Designing a minibinder for a Pseudomonas Cro/CI family transcriptional regulator

Target sequence: MRPEEILIPQYDVRGAMGHGQVPADYNEAIRNLVIREDVLREKGVTYTSPEALAMITGWGQSMEGTINDKDPVIVDRGVNEFIGEGVYVLTWHGLLYIKRVQQKDAEHFWLISDNPKNKDLEARIEDVTIHAKVLLVWNAKKV

Starting binder sequence: NELEEEIEELEDKLYQLLLALIFLRKRAKDKGGNDPKIQKRIEKFQKAADEVEKKLKEAKAEAAQ

This is the structural model for those sequences.
């Protein structure tokens, strides 16, 4: 790997399902993306550290138009709190979501679905766990 | 087919809980492992994952009969 390249893992979550518990040092990846740092800089992407970057697969229809089902998504795991409007990976009431987050007031977020068919949800800030911020989405189409 | 739908729903829930746990445990390791707020969240999600896994195993056993 060249010095200006960043390795971004996509973790094997299905493989983890066979362990009963996810070990603290879990590091199994189904793939790694290698990307040049200057490509990220050229797109205006900032991140907390190269080691915090991970790739996940988008799911569901709530973010359609921005993140379609199965789109590859690069996230920054170093972002674990709200740092301004953006798209985040979060847990709310025990389920994992990808949502656009805005602060509604001192005690509430708006959890926004970019698909207009879905309703926006009001959530107490204390009920939301932010895991990562979405940095990039790849929308693939066949030609 | 009600049973197959339940299995699929439980598998989706388990997938999401395990992904959250991967993120939380890596964050805990990055922070030196001593943040009690992170540990409390890991514990909550681990309990939820254990419960869903138990229900999933029971549903799969019923489907195999």
């Amino acid at each position: 790997m060249r010095p200006e390249e960043i390795l971004i893992p996509q973790y094997d979550v299905r493989g983890a399902m066979g362990h009963g518990q996810v070990p603290a040092d879990y590091n199994e990846a189904i793939r790694n993306l290698v990307i040049r740092e200057d490509v990220l800089r050229e797109k205006g992407v900032t991140y907390t550290s190269p080691e915090a970057l991970a790739m996940i697969t988008g799911w569901g229809q709530s973010m359609e138009g921005t993140i379609n089902d199965k789109d590859p998504v690069i996230v920054d795991r170093g972002v674990n709190e709200f740092i301004g409007e953006g798209v985040y990976v979060l847990t709310w009431h025990g389920l994992l979501y990808i949502k656009r987050v805005q602060q509604k007031d001192a005690e509430h977020f708006w959890l926004i679905s970019d698909n207009p068919k879905n309703k926006d949800l009001e959530a107490r800030i204390e009920d939301v766990t932010i895991h990562a911020k979405v940095l990039l989405v790849w929308n693939a189409k066949k030609v | 087919n009600e049973l197959e739908e339940e299995i699929e729903e439980l598998e989706d829930k388990l997938y999401q809980l395990l992904l959250a746990l991967i993120f939380l445990r890596k964050r805990a390791k990055d922070k030196g492992g001593n943040d009690p707020k992170i540990q409390k969240r890991i514990e909550k999600f681990q309990k939820a994952a254990d419960e869903v896994e138990k229900k999933l195993k029971e549903a799969k056993a019923e489907a195999a009969q």

All structures and binding outcomes here are predictions from modeled interfaces, not measurements.

1. Is the binder variant Leu21→Glu + Phe23→His + Gln46→His worth synthesizing for tighter binding? No, it is predicted to bind far worse than the starting design, our current lead, and has no reliable pose. Phe23, in the binder's first helix, rests against the target's Val75, Arg77, Val89 and His131, while Leu21 and second-helix Gln46 only graze the target. A smaller, more polar ring at 23 is the likeliest culprit.

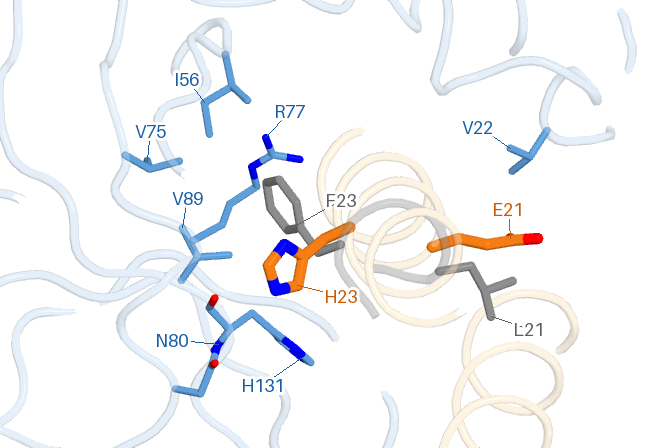
Phe23→His and Leu21→Glu, old side chains gray and new ones orange, with target residues including Val22, Val75, Val89 and His131 in blue. Only one of the repeated predictions is pictured each time, with dashes for its possible hydrogen bonds; the text follows the consensus of the predictions, so the two can differ.

2. Suppose Leu18→Met + Ala20→Asn + Phe23→Asn were introduced. Is binding predicted to drop? Yes, steeply, and the binder's placement becomes uncertain. Leu18 normally meets the target's Val13, Met17 and Val22, and Ala20 lies near its Leu96. Methionine keeps position 18 hydrophobic, so the two asparagines, bringing polar amides to largely nonpolar surroundings, are more suspect.

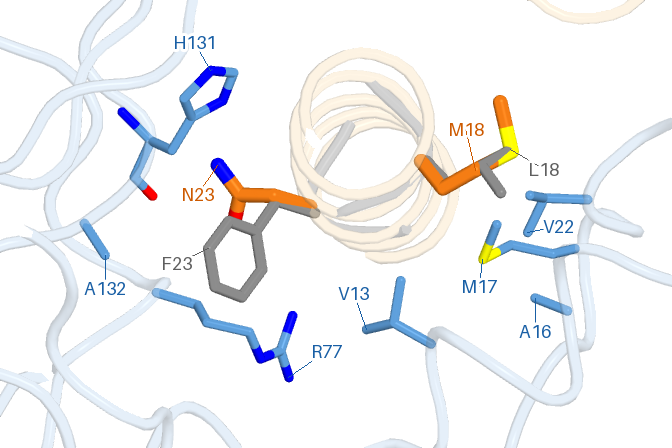
Phe23→Asn and Leu18→Met, laid onto the earlier design's pose, with target Val13, Met17, Arg77 and His131.

3. Does Lys13→Trp + Leu18→Tyr + Phe23→Glu improve or worsen predicted binding? It worsens it greatly, leaving no dependable pose. Lys13 only brushes the target's Leu95. Glu23 might seem a partner for the target's Arg77, but probably cannot replace a ring against the neighboring valines, and Tyr18 may be too bulky for leucine's place.

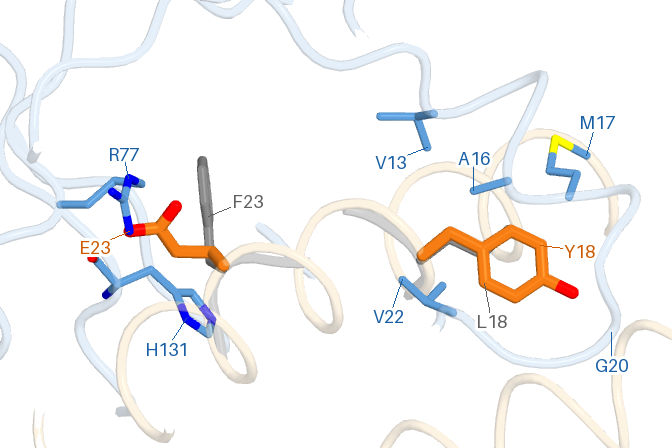
Leu18→Tyr and Phe23→Glu, laid onto the earlier design's pose, with target Val13, Met17, Val22 and Arg77.

4. Is the Phe23→Ile + Leu24→Ile variant expected to bind more tightly than the current lead? No, far less tightly, with no trustworthy pose. Both original residues touch the target's His131. The replacements are hydrophobic too, so shape probably matters: isoleucine branches close to the backbone and lacks phenylalanine's reach and flat face.

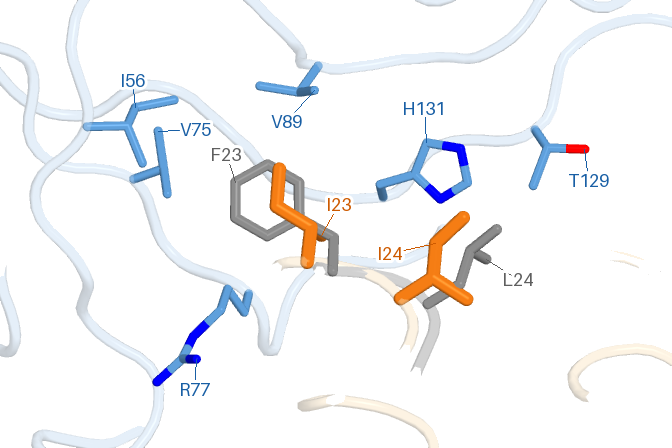
Phe23→Ile and Leu24→Ile with target Val75, Val89, Thr129 and His131.

5. What does Leu19→Phe + Lys29→Arg do to predicted affinity? Affinity falls sharply, and the model cannot place the binder with confidence. Lys29 has no lasting target contact and its edit keeps the charge. Suspicion therefore falls on position 19, mid-helix, where leucine fits against the target's Trp59 and Leu96 and a ring may not.

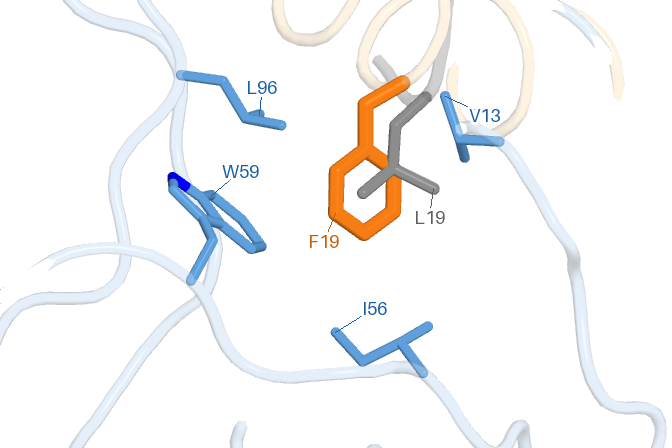
Leu19→Phe with target Val13, Ile56, Trp59 and Leu96.

6. If we make Leu14→Tyr + Leu19→Asn, do we lose predicted affinity? Yes, a great deal, along with any reliable pose. Leu14 lies against the target's Met17, where tyrosine adds bulk and a hydroxyl. Asn19 is near leucine in size but polar, which plausibly suits the target's Trp59 and Leu96 poorly.

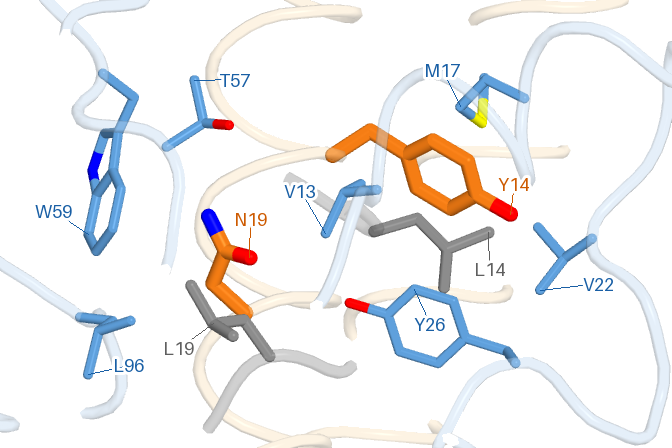
Leu19→Asn and Leu14→Tyr with target Val13, Met17, Trp59 and Leu96.

7. Would Leu17→Phe + Leu19→Phe be worth making for tighter binding? No, binding is predicted to be much weaker, again without a settled pose. Leu17 hardly reaches the target's Gly94. Phe19 has now fared badly with different partners, which strengthens the inference that this site needs leucine's shape as well as its hydrophobicity.

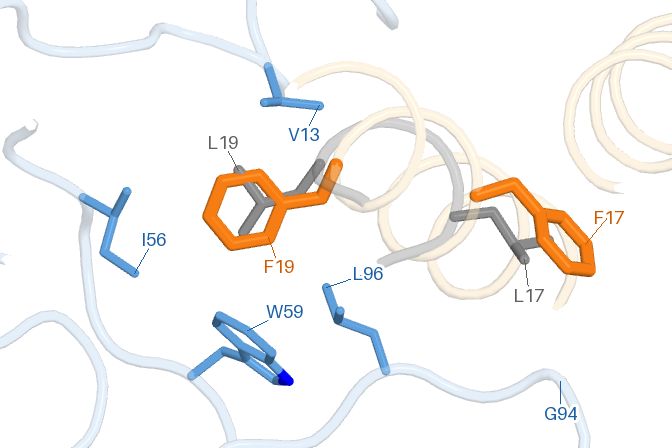
Leu19→Phe and Leu17→Phe with target Trp59, Gly94 and Leu96.

8. Assume Tyr15→Leu + Phe23→Arg + Asp30→Asn were introduced. Is binding predicted to drop? Yes, severely, and no convincing pose emerges. The edits remove a ring lying on the target's Val13 and Arg14, put a positive charge near its Arg77, and neutralize the aspartate that forms a salt bridge with that arginine. Any of these could hurt.

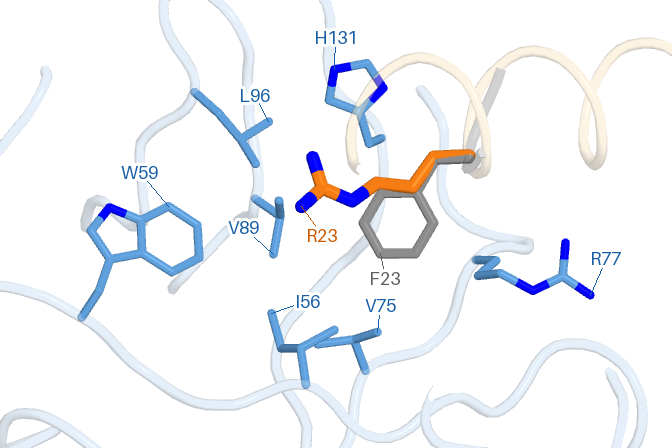
Phe23→Arg, laid onto the earlier design's pose, with target Val75, Arg77, Val89 and His131.

9. Does Glu11→Asp + Ala20→Trp + Ile22→Gly help or harm predicted binding? It harms it, and the pose is uncertain. Glu11 only skims the target's Met17. Tryptophan may crowd the space Ala20 occupies near the target's Thr91, Leu96 and His131, while glycine removes the side chain that met its Tyr11 and Tyr26 and tends to loosen helices.

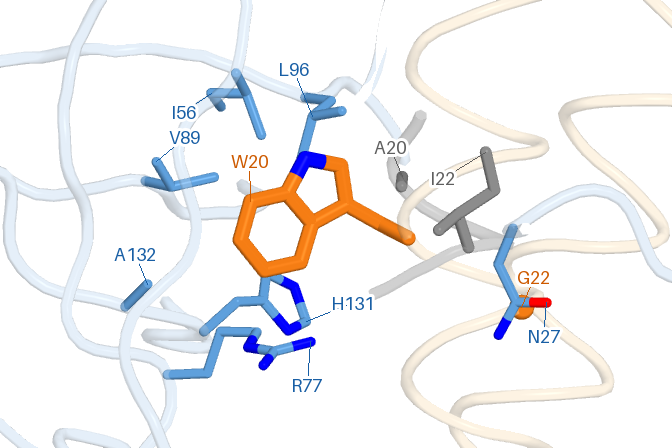
Ala20→Trp and Ile22→Gly with target Asn27, Val89, Leu96 and His131.

10. Should the Glu11→Phe + Phe45→Leu variant bind more tightly than the current lead? No, it is predicted to bind about as tightly, so the lead stays. Phe11 gains packing against the target's Arg14 and Met17. On the second helix, Leu45 gives up the ring's contact with the target's Thr91 and only grazes its Gly94, and binder Arg25 loses its packing on target Ala24. Gains and losses may cancel.

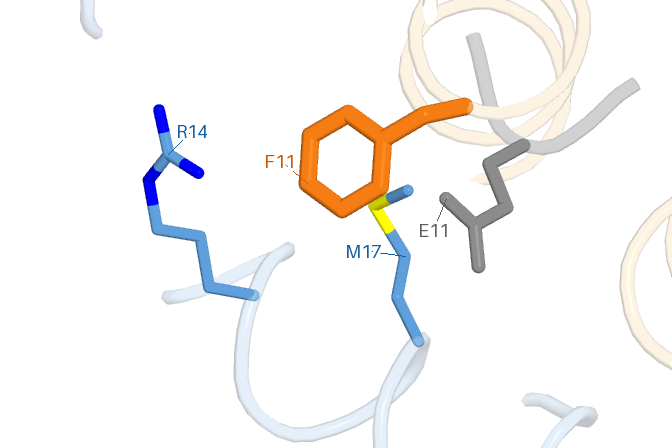
Glu11→Phe with target Arg14 and Met17.

11. How does Leu24→Phe + Lys57→Gln affect predicted affinity? Affinity increases, and this variant becomes the current lead. Leu24 touched the target's His131, whereas the broader Phe24 also covers its Thr129. Position 57, on the second helix, makes no lasting contact either way, so the ring is the likelier cause, though it is not tested alone. Binder Asp12 also gains a salt bridge with target Arg14, while binder Arg25 and Lys26 lose some packing.

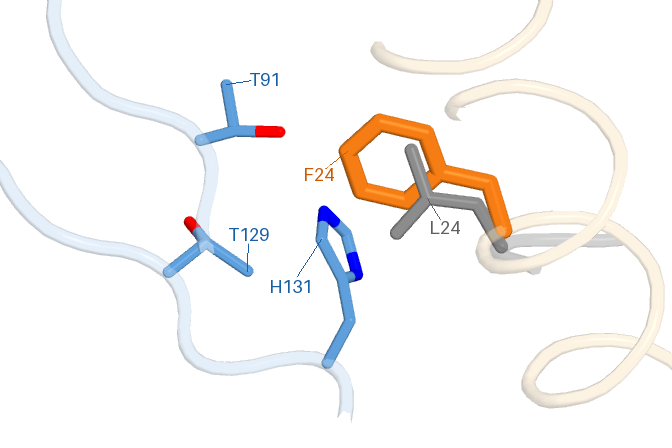
Leu24→Phe with target Thr91, Thr129 and His131.

12. If we make Leu19→Lys + Arg25→Tyr, is affinity expected to fall? Yes, heavily, with no credible pose. Arg25 only grazes the target's Ala24, Asp25 and Asn27, but Leu19 nestles among its Ile56, Trp59 and Leu96. Burying lysine's charge there is probably costly, consistent with this site tolerating neither polarity nor extra bulk.

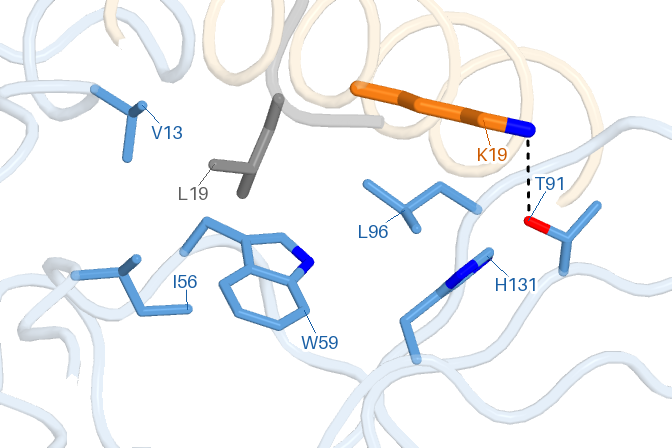
Leu19→Lys with target Val13, Ile56, Trp59 and Leu96.

13. Is Gln16→Arg + Arg25→Met worth synthesizing for tighter binding? Likely yes: it is predicted to bind better and becomes the current lead. Gln16 touched the target's Trp59. The longer Arg16 also lies along its Leu95 and Leu96 and hydrogen-bonds to the Leu96 backbone. Met25 turns a glancing contact into nonpolar packing on the target's Val22. Binder Asp30 regains its salt bridge with target Arg77, though the one between binder Asp12 and target Arg14 goes. Either edit could contribute.

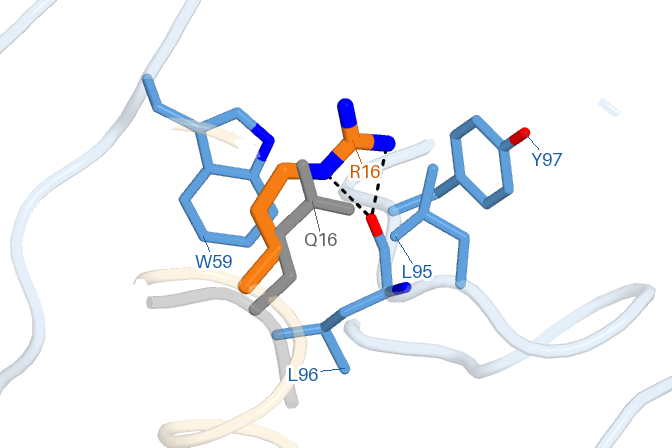
Gln16→Arg with target Trp59, Leu95, Leu96 and Tyr97.

14. Suppose we introduce Tyr15→Phe + Ala20→Glu + Phe24→Ile. Is binding predicted to drop? Yes, by a wide margin. Phe15 keeps tyrosine's packing partners. Glu20 hydrogen-bonds to the target's Thr91, but brings a charge against its Leu96, where alanine sat. Ile24 loses the ring's contacts with the target's Thr129 and His131, and binder Arg41 loses its hydrogen bond to that threonine. One new hydrogen bond apparently cannot pay for a partly buried charge and lost packing.

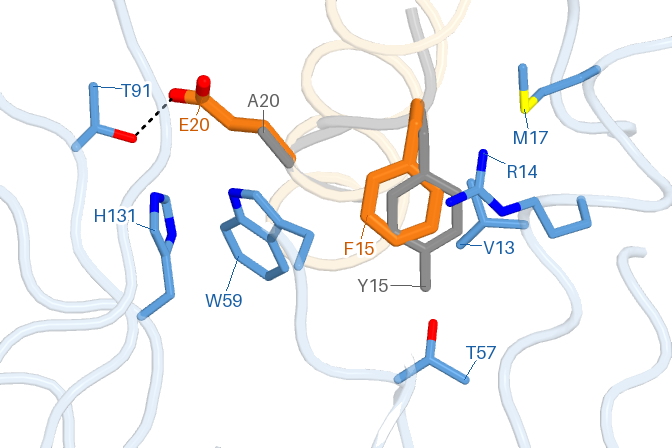
Tyr15→Phe and Ala20→Glu with target Val13, Trp59, Thr91 and His131.

15. Does Asp12→Glu + Lys26→Ala + Gln46→Arg improve or worsen predicted binding? It improves it, and all three edits pass into the current lead. The longer Glu12 rests on the target's Trp59, which aspartate only brushed. Lys26 lay against the target's Tyr11 and Arg77, whereas Ala26 meets its Tyr26 and Arg77 without a like charge. From the second helix, Arg46 hydrogen-bonds to the backbone of the target's Pro23 and Ala24, replacing glutamine's faint contacts. Binder Arg16 also gains a backbone-to-backbone hydrogen bond with target Leu96. The credit cannot be divided among the edits.

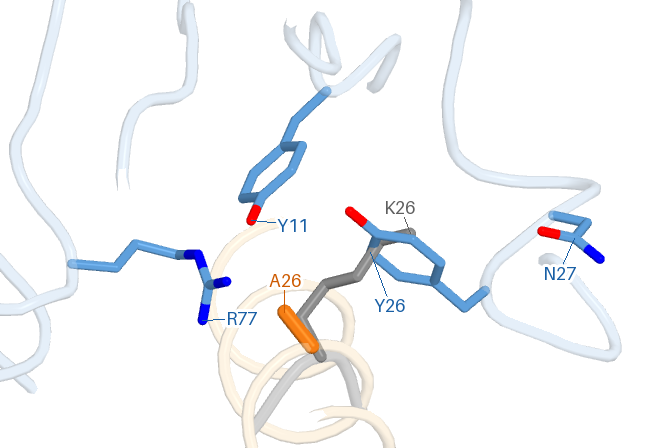
Lys26→Ala with target Tyr11, Tyr26, Asn27 and Arg77.

16. Is the Leu18→Ile + Ile22→Phe + Lys29→Glu variant predicted to bind more tightly than the current lead? No, less tightly. Ile18 keeps the target's Val13 but loses its Val22, and Glu29 touches its Tyr26 as lysine did. Phe22 adds the target's Val13 and Pro23 to isoleucine's partners, Tyr11 and Ala29. Yet binder Arg16 loses its packing and backbone-to-backbone bond with target Leu96, suggesting that the helix has shifted.

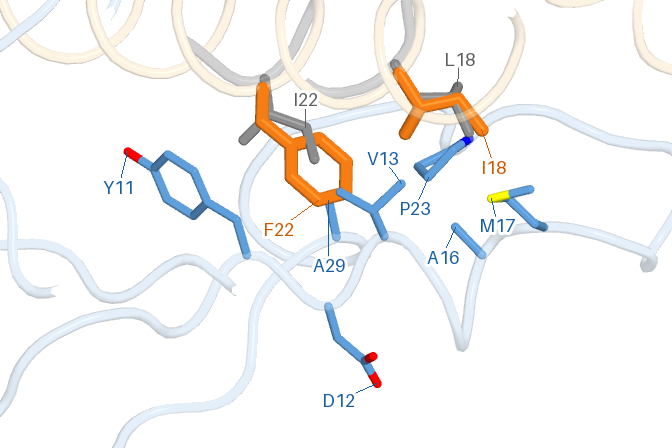
Ile22→Phe and Leu18→Ile with target Tyr11, Val13, Pro23 and Ala29.

17. What is the predicted effect of just Ile22→Phe + Lys29→Glu on affinity? A large decrease. Phe22 now lies against the target's Tyr11, Tyr26, Asn27 and Arg77, with a backbone hydrogen bond to Tyr26, while Glu29 loses contact. Binder Arg16 again gives up those contacts with target Leu96. Comparison with trial 16 suggests that Ile18 softened the damage there, perhaps by making room for the ring.

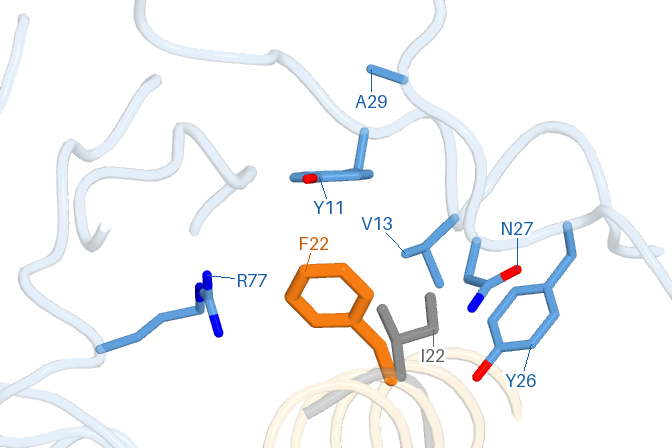
Ile22→Phe with target Tyr11, Tyr26, Asn27 and Arg77.

18. If we make Glu6→Arg + Ile22→Phe + Ala63→Leu, do we lose predicted affinity? Yes, it falls. Positions 6 and 63, near the binder's ends, stay clear of the target. Phe22 keeps the target's Tyr11 and trades its Ala29 for Val13, and binder Arg16 loses the same contacts with target Leu96. As the edit shared by trials 16 to 18, the bulky ring is the probable cause.

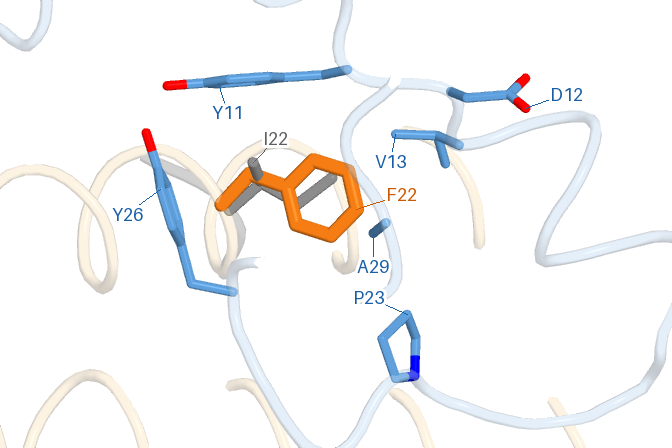
Ile22→Phe with target Tyr11, Val13, Tyr26 and Ala29.

19. Is Leu17→Arg + Leu18→Ile worth making for tighter binding? No, it is predicted to bind worse. Leu17 sat against the target's Leu95, which the charged Arg17 only skims, and Ile18 exchanges the target's Val22 for Pro23. Binder Arg16 loses packing on the target's Leu95 and Leu96, plus the backbone-to-backbone bond. Leu17 may help seat this stretch of helix, though its effect is not isolated.

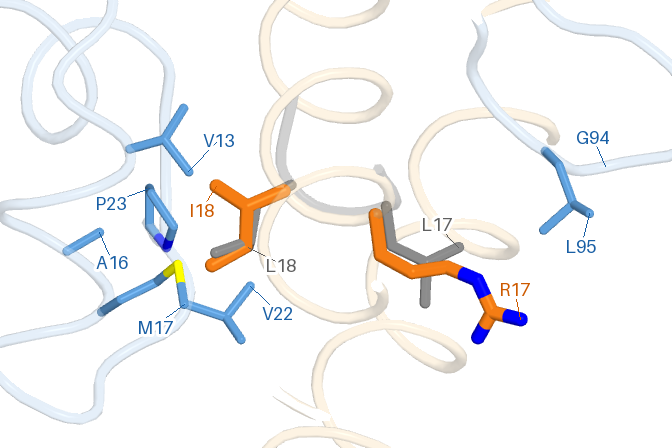
Leu18→Ile and Leu17→Arg with target Val13, Val22, Pro23 and Leu95.

The best design is the lead from trial 15, carrying Asp12→Glu + Gln16→Arg + Leu24→Phe + Arg25→Met + Lys26→Ala + Gln46→Arg + Lys57→Gln. It is predicted to bind far better than the starting design, with a confidently modeled interface.

Final binder sequence: NELEEEIEELEEKLYRLLLALIFFMARAKDKGGNDPKIQKRIEKFRKAADEVEKKLQEAKAEAAQ

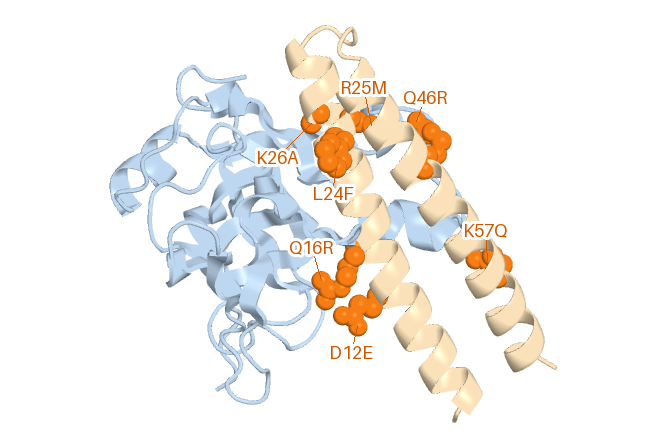
The final complex, with the target pale blue, the binder pale orange and side chains that differ from the start as orange spheres.

For this target, the predictions favor a closely fitted hydrophobic face on the binder's first helix. Leu19 meets the target's Tyr11, Val13, Ile56 and Leu96, and Phe23 spans a patch including its Val75, Val89 and His131. Every variant replacing either is predicted to bind far worse, though always with other edits present. Around them, the favored binder residues are a small Ala20, aliphatic Leu17, Leu18 and Ile22, and aromatic rings at 15, 24 and 45.

At the edges, the predictions favor arginines at binder positions 16 and 46 that reach the target's backbone, Glu12 against the target's Trp59, nonpolar Met25 and Ala26, and Asp30 paired with the target's Arg77. They argue against polar or charged residues at binder positions 19, 20 and 23, rings at 19 and 22, isoleucine at 23 and 24, and edits that add local contacts while loosening Arg16's hold on the target's Leu96.